# Minibinder variants against glutathione S-transferase

The target was glutathione S-transferase from Pseudomonadota.

Target sequence: MSTLTLVTGNKTYSSWSLRPWLLLKHLGVEFHEISVPLHAPDATGQITRYSPSGRVPVLLDGNQVIWESLAIGEYLAERYPTVWPAEAHRRALARSAANEMHAGFTALREELPFNCRTRRSGVMPSHVAQAEIGRIVALWKTCRQTVHGEEGPWLFGCFTCADAMFAPVALRFHTYGVALPEEAKIYVDTVRQDHHVQTWIQAACAETAAIPEEERGKPVGENDAM

Starting minibinder, 90 residues: SNLTKEERFDLTFYLAQNYLWQDKSEEALDVLQEAYRNEPEENKDELLEVIVELFEYASQYYDDQEELDDMFDRMDRESGGRYREIEEQR

Backbone model:
């Protein structure tokens, strides 16, 4: 296989880019990364050189151009059988949950914008977003119910594209201190303790650019003394 | 404090959902019934819509469905039958 290229946005703010990046890392696939600063004056121009949709992430594989996080996951699944669970029932559920995460949760996404560099306080989700959080909790419970205890801590035991699709929202829950039942807290910790997720967060923390619209709430501890 | 209608609904949902996640059904119901009693009459139907939504999502994660059904009945009695009317319209 020729070397893949993944075009991403800022690591602090680009939840969509984290999904295929994390999947490639867990597959052990070598790839080049092109990072586009999302609020740079020429960000749209830079992205459209690679992306027919004008959006990140984009996977480049020779002459093939694949956009949309979930489409990238399915493209990789043609080569890497571990992208989805091997067992048919789990695989169907994984795809359903991943597609639901991909298509929905609009209130949650708007009210709790992805910002993995900081912890934020003072943000109370609306009851609409809270219902969406409840749905995610239920989805995680349903996935975990298919898993026997020693198969591993990911949604279906081993890491799959379902985990890649939900990793950004797990990080949102940590960022905003979202109240969660114990099993959901454990899954958030599983995502945060992952070596590849830690690598992404460390790179995000080294970024200095700020997008004011994505800086919802107040940083934890930074202005408490004032 | 003088919370807006939306802030009251958000807080009510938040507290009730968190009690349900902890299997504290009586505390959840107390929150819902008190919110209903205190809500201005013109807003009560809208609050019931929020409560119906809460219970629809709770049915997906709450283990004791008989207990949840009891909570439905007690909210319906609290609202003089209005809860069931709104639920049936959905």
């Amino acid at each position: 296989m020729s070397t893949l290229t993944l075009v991403t946005g800022n690591k602090t703010y680009s939840s969509w880019s984290l999904r295929p990046w994390l999947l490639l890392k867990h597959l052990g696939v070598e790839f080049h990364e092109i990072s586009v600063p999302l609020h740079a004056p020429d960000a749209t121009g830079q992205i459209t050189r690679y992306s027919p949709s004008g959006r990140v992430p984009v996977l480049l594989d020779g002459n093939q151009v694949i956009w949309e996080s979930l489409a990238i996951g399915e493209y990789l699944a043609e080569r890497y059988p571990t992208v989805w669970p091997a067992e048919a029932h789990r695989r169907a559920l994984a795809r359903s949950a991943a597609n639901e995460m991909h298509a929905g949760f609009t209130a949650l996404r708007e009210e709790l914008p992805f910002n993995c560099r900081t912890r934020r306080s003072g943000v109370m989700p609306s009851h609409v977003a809270q219902a969406e959080i409840g749905r995610i909790v239920a989805l995680w419970k349903t996935c975990r119910q298919t898993v026997h205890g020693e198969e591993g801590p990911w949604l279906f035991g081993c890491f799959t594209c379902a985990d890649a699709m939900f990793a950004p929202v797990a990080l949102r829950f940590h960022t905003y201190g979202v109240a969660l039942p114990e099993e959901a807290k454990i899954y958030v910790d599983t995502v945060r303790q992952d070596h590849h997720v830690q690598t992404w967060i460390q790179a995000a923390c080294a970024e200095t650019a700020a997008i004011p619209e994505e800086e919802r709430g107040k940083p934890v501890g930074e202005n408490d003394a004032m | 404090s003088n919370l807006t209608k939306e802030e009251r609904f958000d807080l009510t949902f938040y507290l009730a959902q968190n009690y349900l996640w902890q299997d504290k059904s009586e505390e959840a119901l107390d929150v819902l019934q008190e919110a209903y009693r205190n809500e201005p009459e013109e807003n009560k139907d809208e609050l019931l819509e929020v409560i119906v939504e809460l219970f629809e999502y709770a049915s997906q994660y709450y283990d004791d469905q008989e207990e949840l059904d009891d909570m439905f009945d007690r909210m319906d009695r609290e609202s003089g039958g209005r809860y069931r009317e709104i639920e049936e319209q959905r």

Every structure and binding outcome described here came from computational prediction, and none was measured.

## K24E

Given K24E, the binder was predicted to bind the target about as well as the starting design. Position 24 lay in a binder loop, where neither lysine nor glutamate kept a lasting contact with the target, which probably explains why reversing the charge mattered so little. The starting design remained the incumbent.

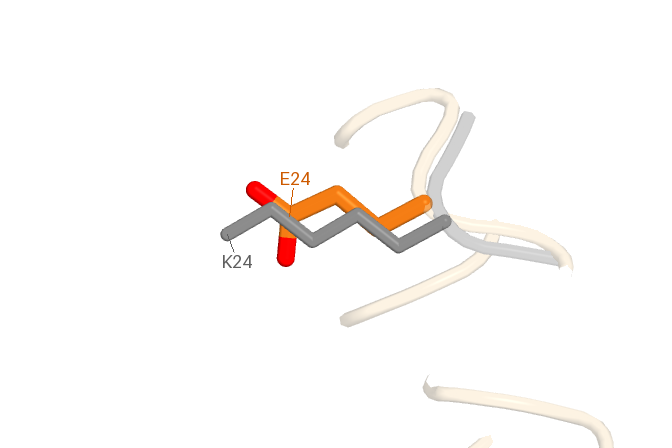
K24E, with the old side chain in gray and the new one in orange; target residues are blue in close-ups, but none was near enough to draw here. Here and below, any dashes link polar atoms that lie close in one sampled model; the text goes by what most predictions agree on, which may be fewer bonds.

## F9Q

Once F9Q was introduced, predicted binding stayed much as before. F9, on binder helix 1, only grazed target H127, and glutamine did the same. So marginal a contact apparently had no need of an aromatic ring. The mutation was not kept.

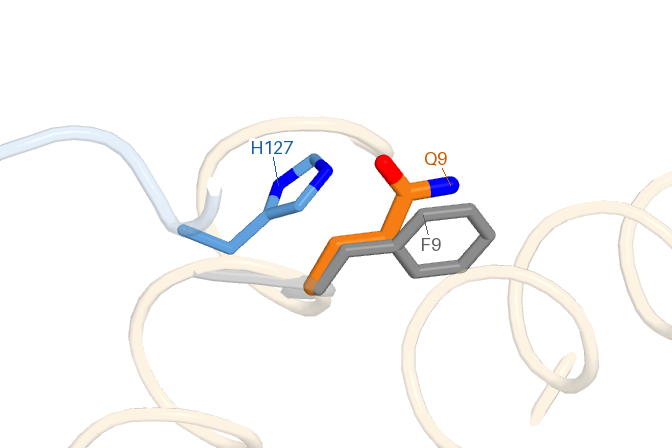
F9Q beside target H127.

## D10P

Incorporating D10P was predicted to reduce affinity sharply. In binder helix 1, D10 had rested against target S126 and hydrogen-bonded to both the backbone and side chain of target H127, while its own backbone bonded to target Q130.

The proline variant could not be placed on the target with confidence, so its contacts were unknown. Proline lacks both the carboxylate and a backbone NH, and it may have removed polar contacts while also distorting the helix. D10 was retained.

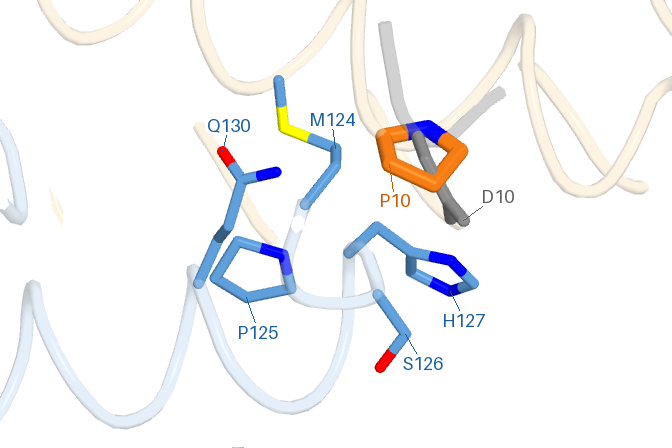
D10P with target M124, P125, S126, H127 and Q130.

## F13L

With F13L, the complex was expected to form less readily. The ring of F13, on binder helix 1, had lain across target H127, Q130 and A131, whereas leucine reached only H127. The backbones of binder D10 and Y14 also lost their hydrogen bonds to target Q130.

Binder Q17 gained a bond to target Q130 and binder Q60 met target A138, but these apparently did not make up for the broad aromatic face. The incumbent stood.

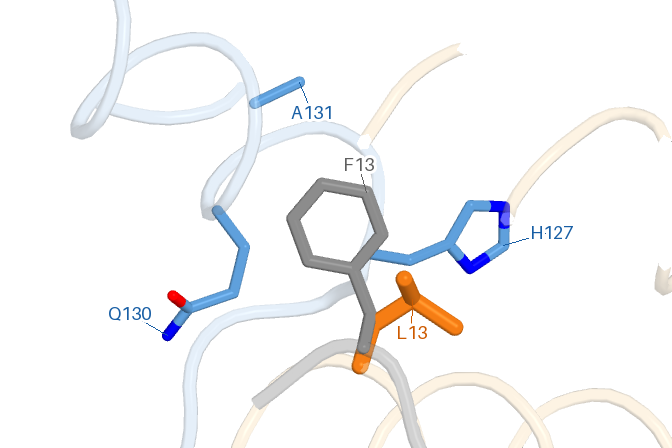
F13L with target H127, Q130 and A131.

## Q17N

A binder given Q17N was predicted to bind the target worse. Q17, on binder helix 1, had hydrogen-bonded to the backbone of target Q130, while asparagine held no stable contact. Both residues carry an amide, but asparagine is shorter by a methylene, so the loss was probably a matter of reach. Q17 stayed.

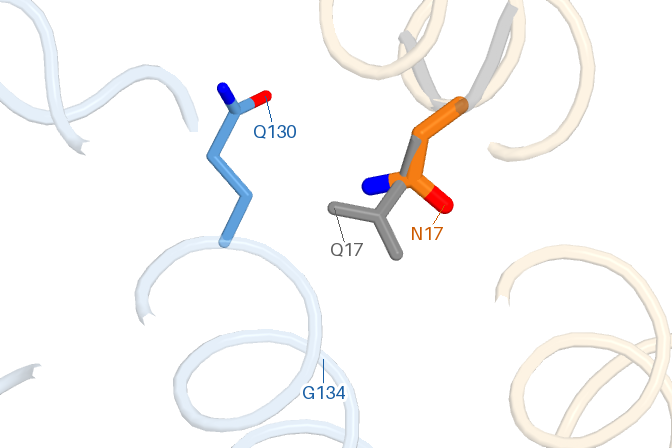
Q17N with target Q130 and G134.

## Y57F

With Y57F in place, the modelled binder held the target about as before. Phenylalanine at this site on binder helix 3 lay against target A131 and R135, just as tyrosine had, suggesting that the hydroxyl contributed little. The incumbent was unchanged.

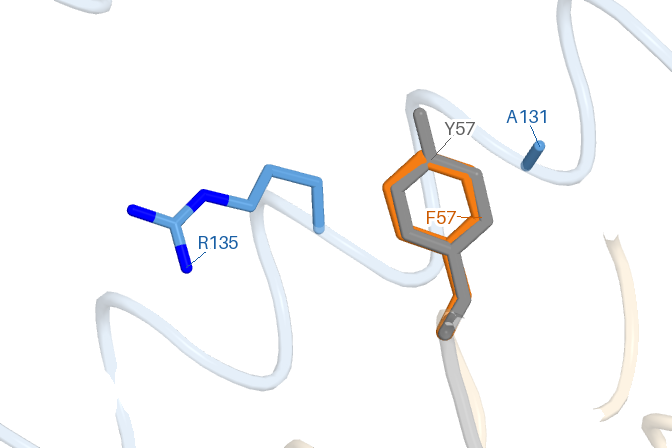
Y57F with target A131 and R135.

## D63N

Incorporating D63N left predicted affinity essentially unaltered. D63, in a binder loop, had formed a salt bridge with target K141, and asparagine replaced it with a hydrogen bond. A neutral polar partner thus seemed to serve this lysine about as well as a charged one. The mutation was not carried forward.

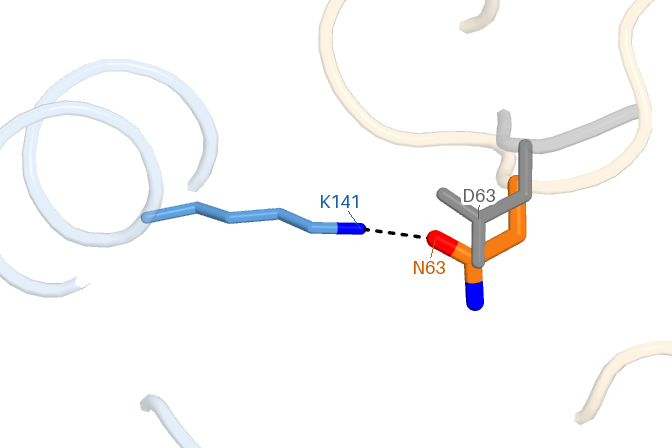
D63N beside target K141.

## F9N

After F9N, the complex was predicted to form about as readily as the incumbent's. Asparagine merely brushed target H127, like phenylalanine and glutamine before it. Even a short polar side chain was tolerated at this edge of binder helix 1, but it brought no advantage and was set aside.

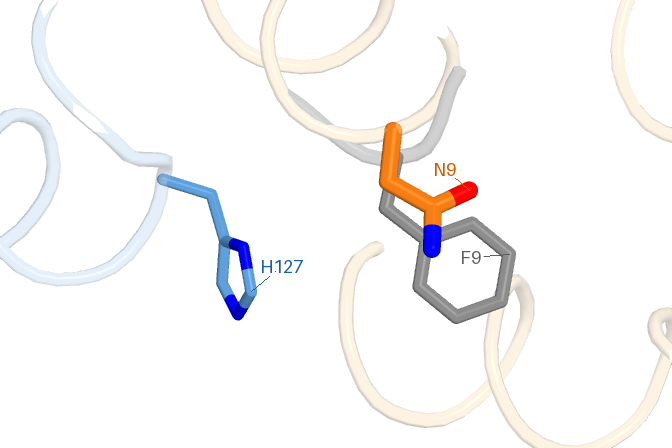
F9N beside target H127.

## L20V

Given L20V, the binder was predicted to bind the target better. Neither leucine nor valine at this helix 1 position touched the target consistently, so direct contact did not explain the gain.

The changes appeared on binder helix 3, where Q60 newly packed against target R135, and Y61 against target V137 and K141. The smaller side chain may have let the binder's helices settle differently. The L20V variant became the incumbent.

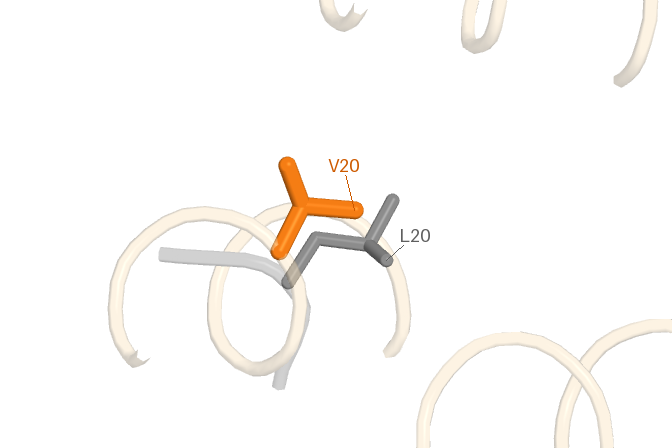
L20V, with no target residue near enough to draw.

## W21F

Once W21F was added, the binder was predicted to bind more tightly. In the incumbent, W21 on helix 1 had contacted target V137, L180 and P181. Phenylalanine kept these and also reached target I133 and A179, suggesting that the smaller, wholly nonpolar ring fitted this hydrophobic patch better.

Binder L11 also met target M124, while binder Y14, Q60 and Y61 lost packing against target A179, R135 and K141, respectively. The incumbent now carried L20V+W21F.

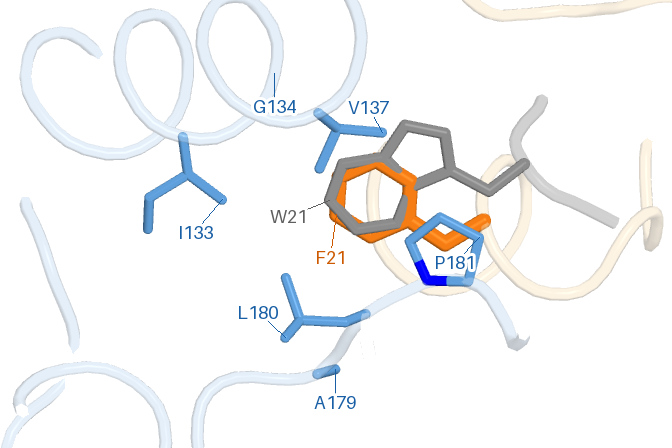
W21F with target I133, G134, V137, A179, L180 and P181.

## F21Y+Q60E

Incorporating F21Y+Q60E greatly reduced computed affinity. Tyrosine at binder position 21 kept target A179, L180 and P181 but lost I133 and V137. On binder helix 3, E60 formed a salt bridge with target R135 in place of glutamine's hydrogen bond and no longer touched target A138. Binder Y61 gained packing against target K141 and P181.

A hydroxyl may have been unwelcome in the hydrophobic patch, but neither mutation was tried alone, so the loss could not be assigned to either. Both were dropped.

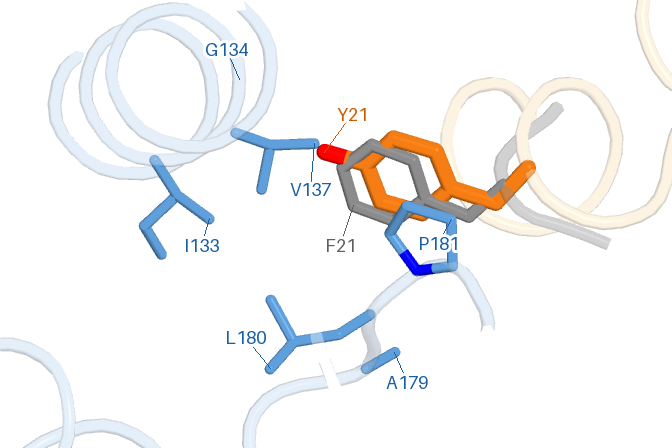
F21Y with target I133, G134, V137, A179, L180 and P181.

## Y57M

With Y57M, the complex was expected to form about as readily as before. Methionine on binder helix 3 lay against target G134 instead of A131 and R135.

Elsewhere, binder E53 gained a hydrogen bond to target H127 as binder D10 lost its bond to that side chain. Binder F21 shifted from target I133 to G134, binder Q17 packed against target Q130, and binder L11 left target M124. These exchanges seemed to cancel out, and the incumbent stood.

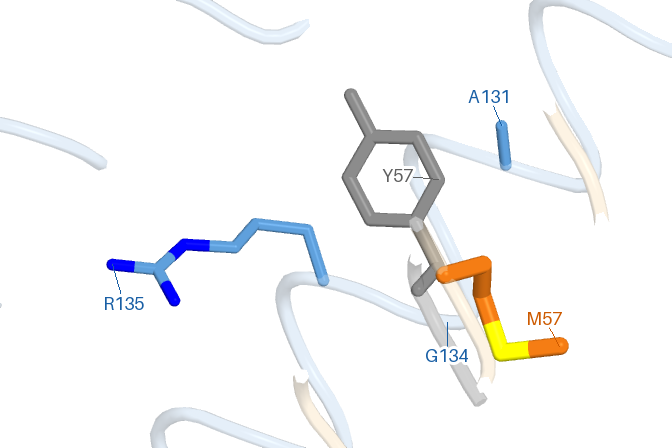
Y57M with target A131, G134 and R135.

## F9Y

A binder given F9Y was predicted to bind the target much like the incumbent. Tyrosine made the same glancing contact with target H127 as phenylalanine. Together with the amide variants, this suggested that binder position 9 had little influence on the interface. F9 stayed.

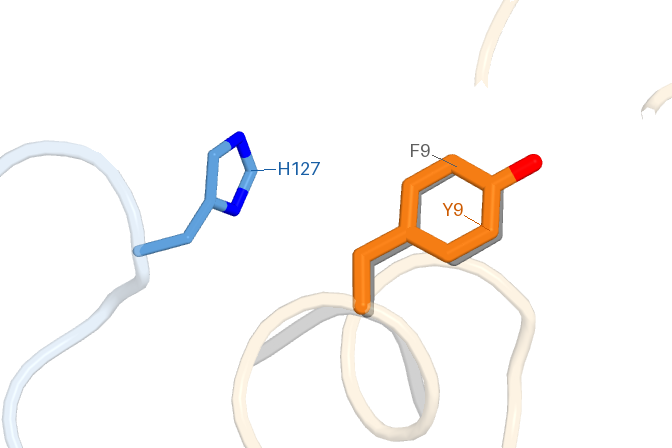
F9Y beside target H127.

## D10T+F13H

Once D10T+F13H was introduced on helix 1, the modelled binder held the target more loosely. T10 packed against target M124 and S126 and kept the hydrogen bond to the backbone of target H127, but lost the bonds to that residue's side chain and to target Q130. H13 still covered target H127 and Q130 but no longer A131.

A new hydrogen bond from binder E6 to target H127 apparently fell short of compensating. Either mutation could have caused the decline, and neither was kept.

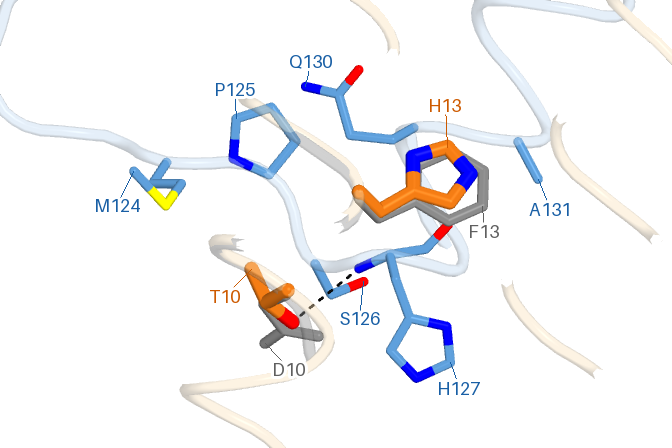
D10T+F13H with target M124, P125, S126, H127, Q130 and A131.

## E53L+Y57T

Incorporating E53L+Y57T was predicted to boost affinity greatly. Both sites lay on binder helix 3. L53 contacted target A131 as glutamate had, while T57 kept target A131 and exchanged R135 for G134. Binder L11 and F21 lost their contacts with target M124 and I133, respectively.

The contacts alone did not explain so large a gain. Alanine and glycine leave a flat, largely nonpolar face on the target helix. Leucine may have avoided the cost of burying a charge there, and the compact threonine may have allowed a closer approach. Neither mutation was isolated, so the credit belonged to the pair, which joined L20V+W21F in the incumbent.

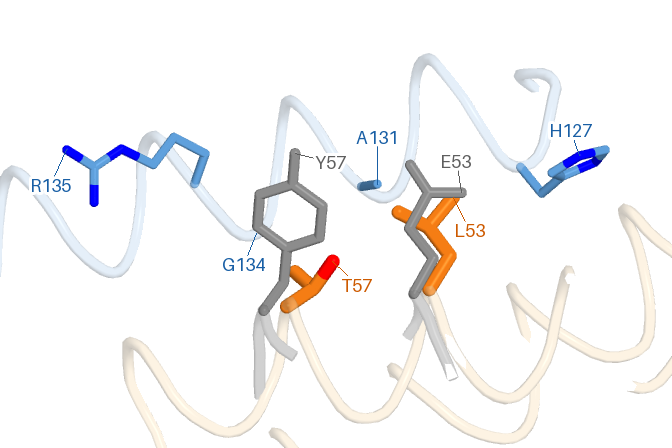
E53L+Y57T with target H127, A131, G134 and R135.

## Y14R+Y61H

After Y14R+Y61H, the complex was predicted to form far less readily. On binder helix 1, R14 preserved tyrosine's contacts with target M124 and Q130. On binder helix 3, H61 still packed against target V137 and A138 and kept its backbone bond to target K141, but hydrogen-bonded to the backbone of target G134 instead of packing there. Binder T57 also lost target G134, and binder N18 lost target A179.

These modest shifts only partly explained the drop. The more polar replacements may have been costlier to bury, though their separate effects were unknown. Both tyrosines were retained.

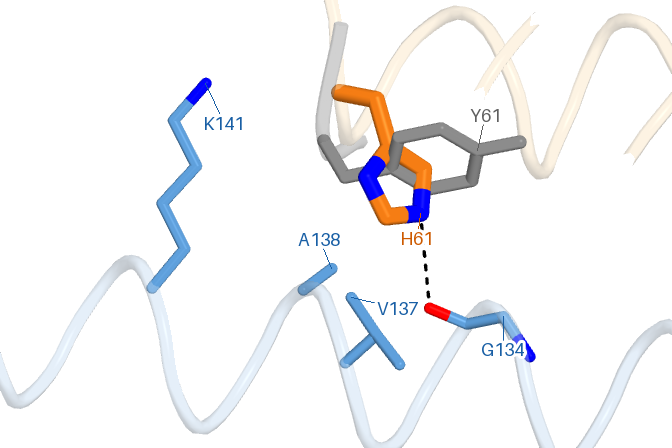
Y61H with target G134, V137, A138 and K141.

## D10E+F13H

Given D10E+F13H, the binder was expected to bind the target far worse. Binder E10 kept its packing against target S126 and its backbone bond to target Q130, but lost all hydrogen bonding to target H127. Binder H13 again failed to reach target A131.

Glutamate preserved the charge, so the missing bonds suggested that aspartate's shorter length positioned the carboxylate for that histidine. How much of the decline came from F13H remained unresolved, and the pair was discarded.

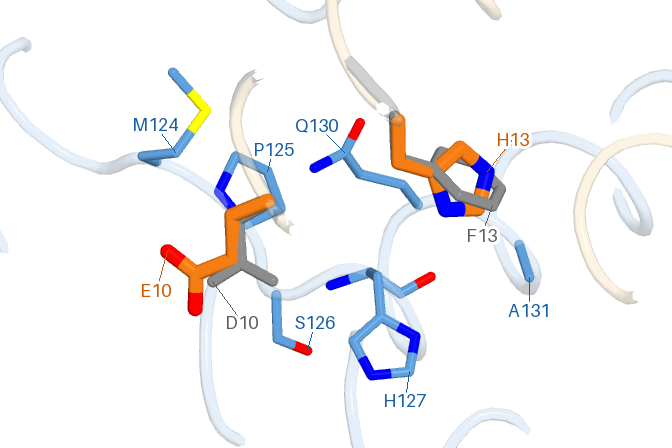
D10E+F13H with target M124, P125, S126, H127, Q130 and A131.

## F21H

With F21H in place, the binder was predicted to bind more loosely. Histidine stayed against target L180 and P181 and hydrogen-bonded to the backbone of target A179, but gave up phenylalanine's packing with target V137 and A179. Binder N18 also lost contact with target A179. The new polar bond was probably a poor exchange for nonpolar coverage, and F21 was kept.

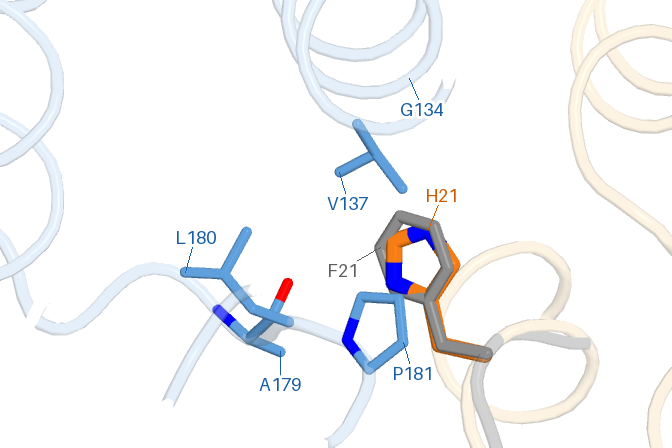
F21H with target G134, V137, A179, L180 and P181.

## Resulting design

The best design overall carried L20V+W21F+E53L+Y57T. It was predicted to bind far better than the starting design, and its interface was modelled with confidence.

Final sequence: SNLTKEERFDLTFYLAQNYVFQDKSEEALDVLQEAYRNEPEENKDELLEVIVLLFETASQYYDDQEELDDMFDRMDRESGGRYREIEEQR

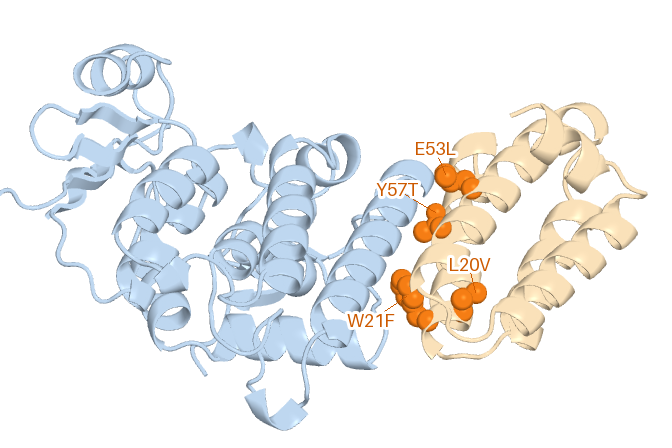
The whole final complex, with the target in pale blue, the binder in pale orange and the side chains that differ from the start as orange spheres.

## What the predictions favored

On binder helix 1, the predictions favored aspartate at position 10 to hydrogen-bond with target H127, phenylalanine at 13 to span target H127, Q130 and A131, and glutamine at 17 to reach the backbone of target Q130. Binder Y14 covered target M124 and Q130, and binder N18 touched target A179. Phenylalanine was the best ring tried at binder position 21, facing target V137, A179, L180 and P181. Beside it, valine at 20 was preferred to leucine, apparently through an indirect effect.

On binder helix 3, they favored nonpolar L53 together with compact T57 against target A131 and G134. Binder Y61 covered target G134, V137 and A138, binder V50 rested on target H127, and binder Q60 hydrogen-bonded to target R135. At binder loop position 63, either aspartate or asparagine served target K141, while binder positions 9 and 24 tolerated every substitution tried.

The changes to avoid in the binder, by these predictions, were proline at 10, leucine at 13, a shorter amide at 17 and histidine at 21. F21Y+Q60E, Y14R+Y61H, D10T+F13H and D10E+F13H were disfavored as pairs. Several of these variants gained a hydrogen bond or salt bridge and still lost predicted affinity, which argued for preserving close nonpolar packing and the existing hydrogen bonds to target H127 and Q130 before adding polar contacts.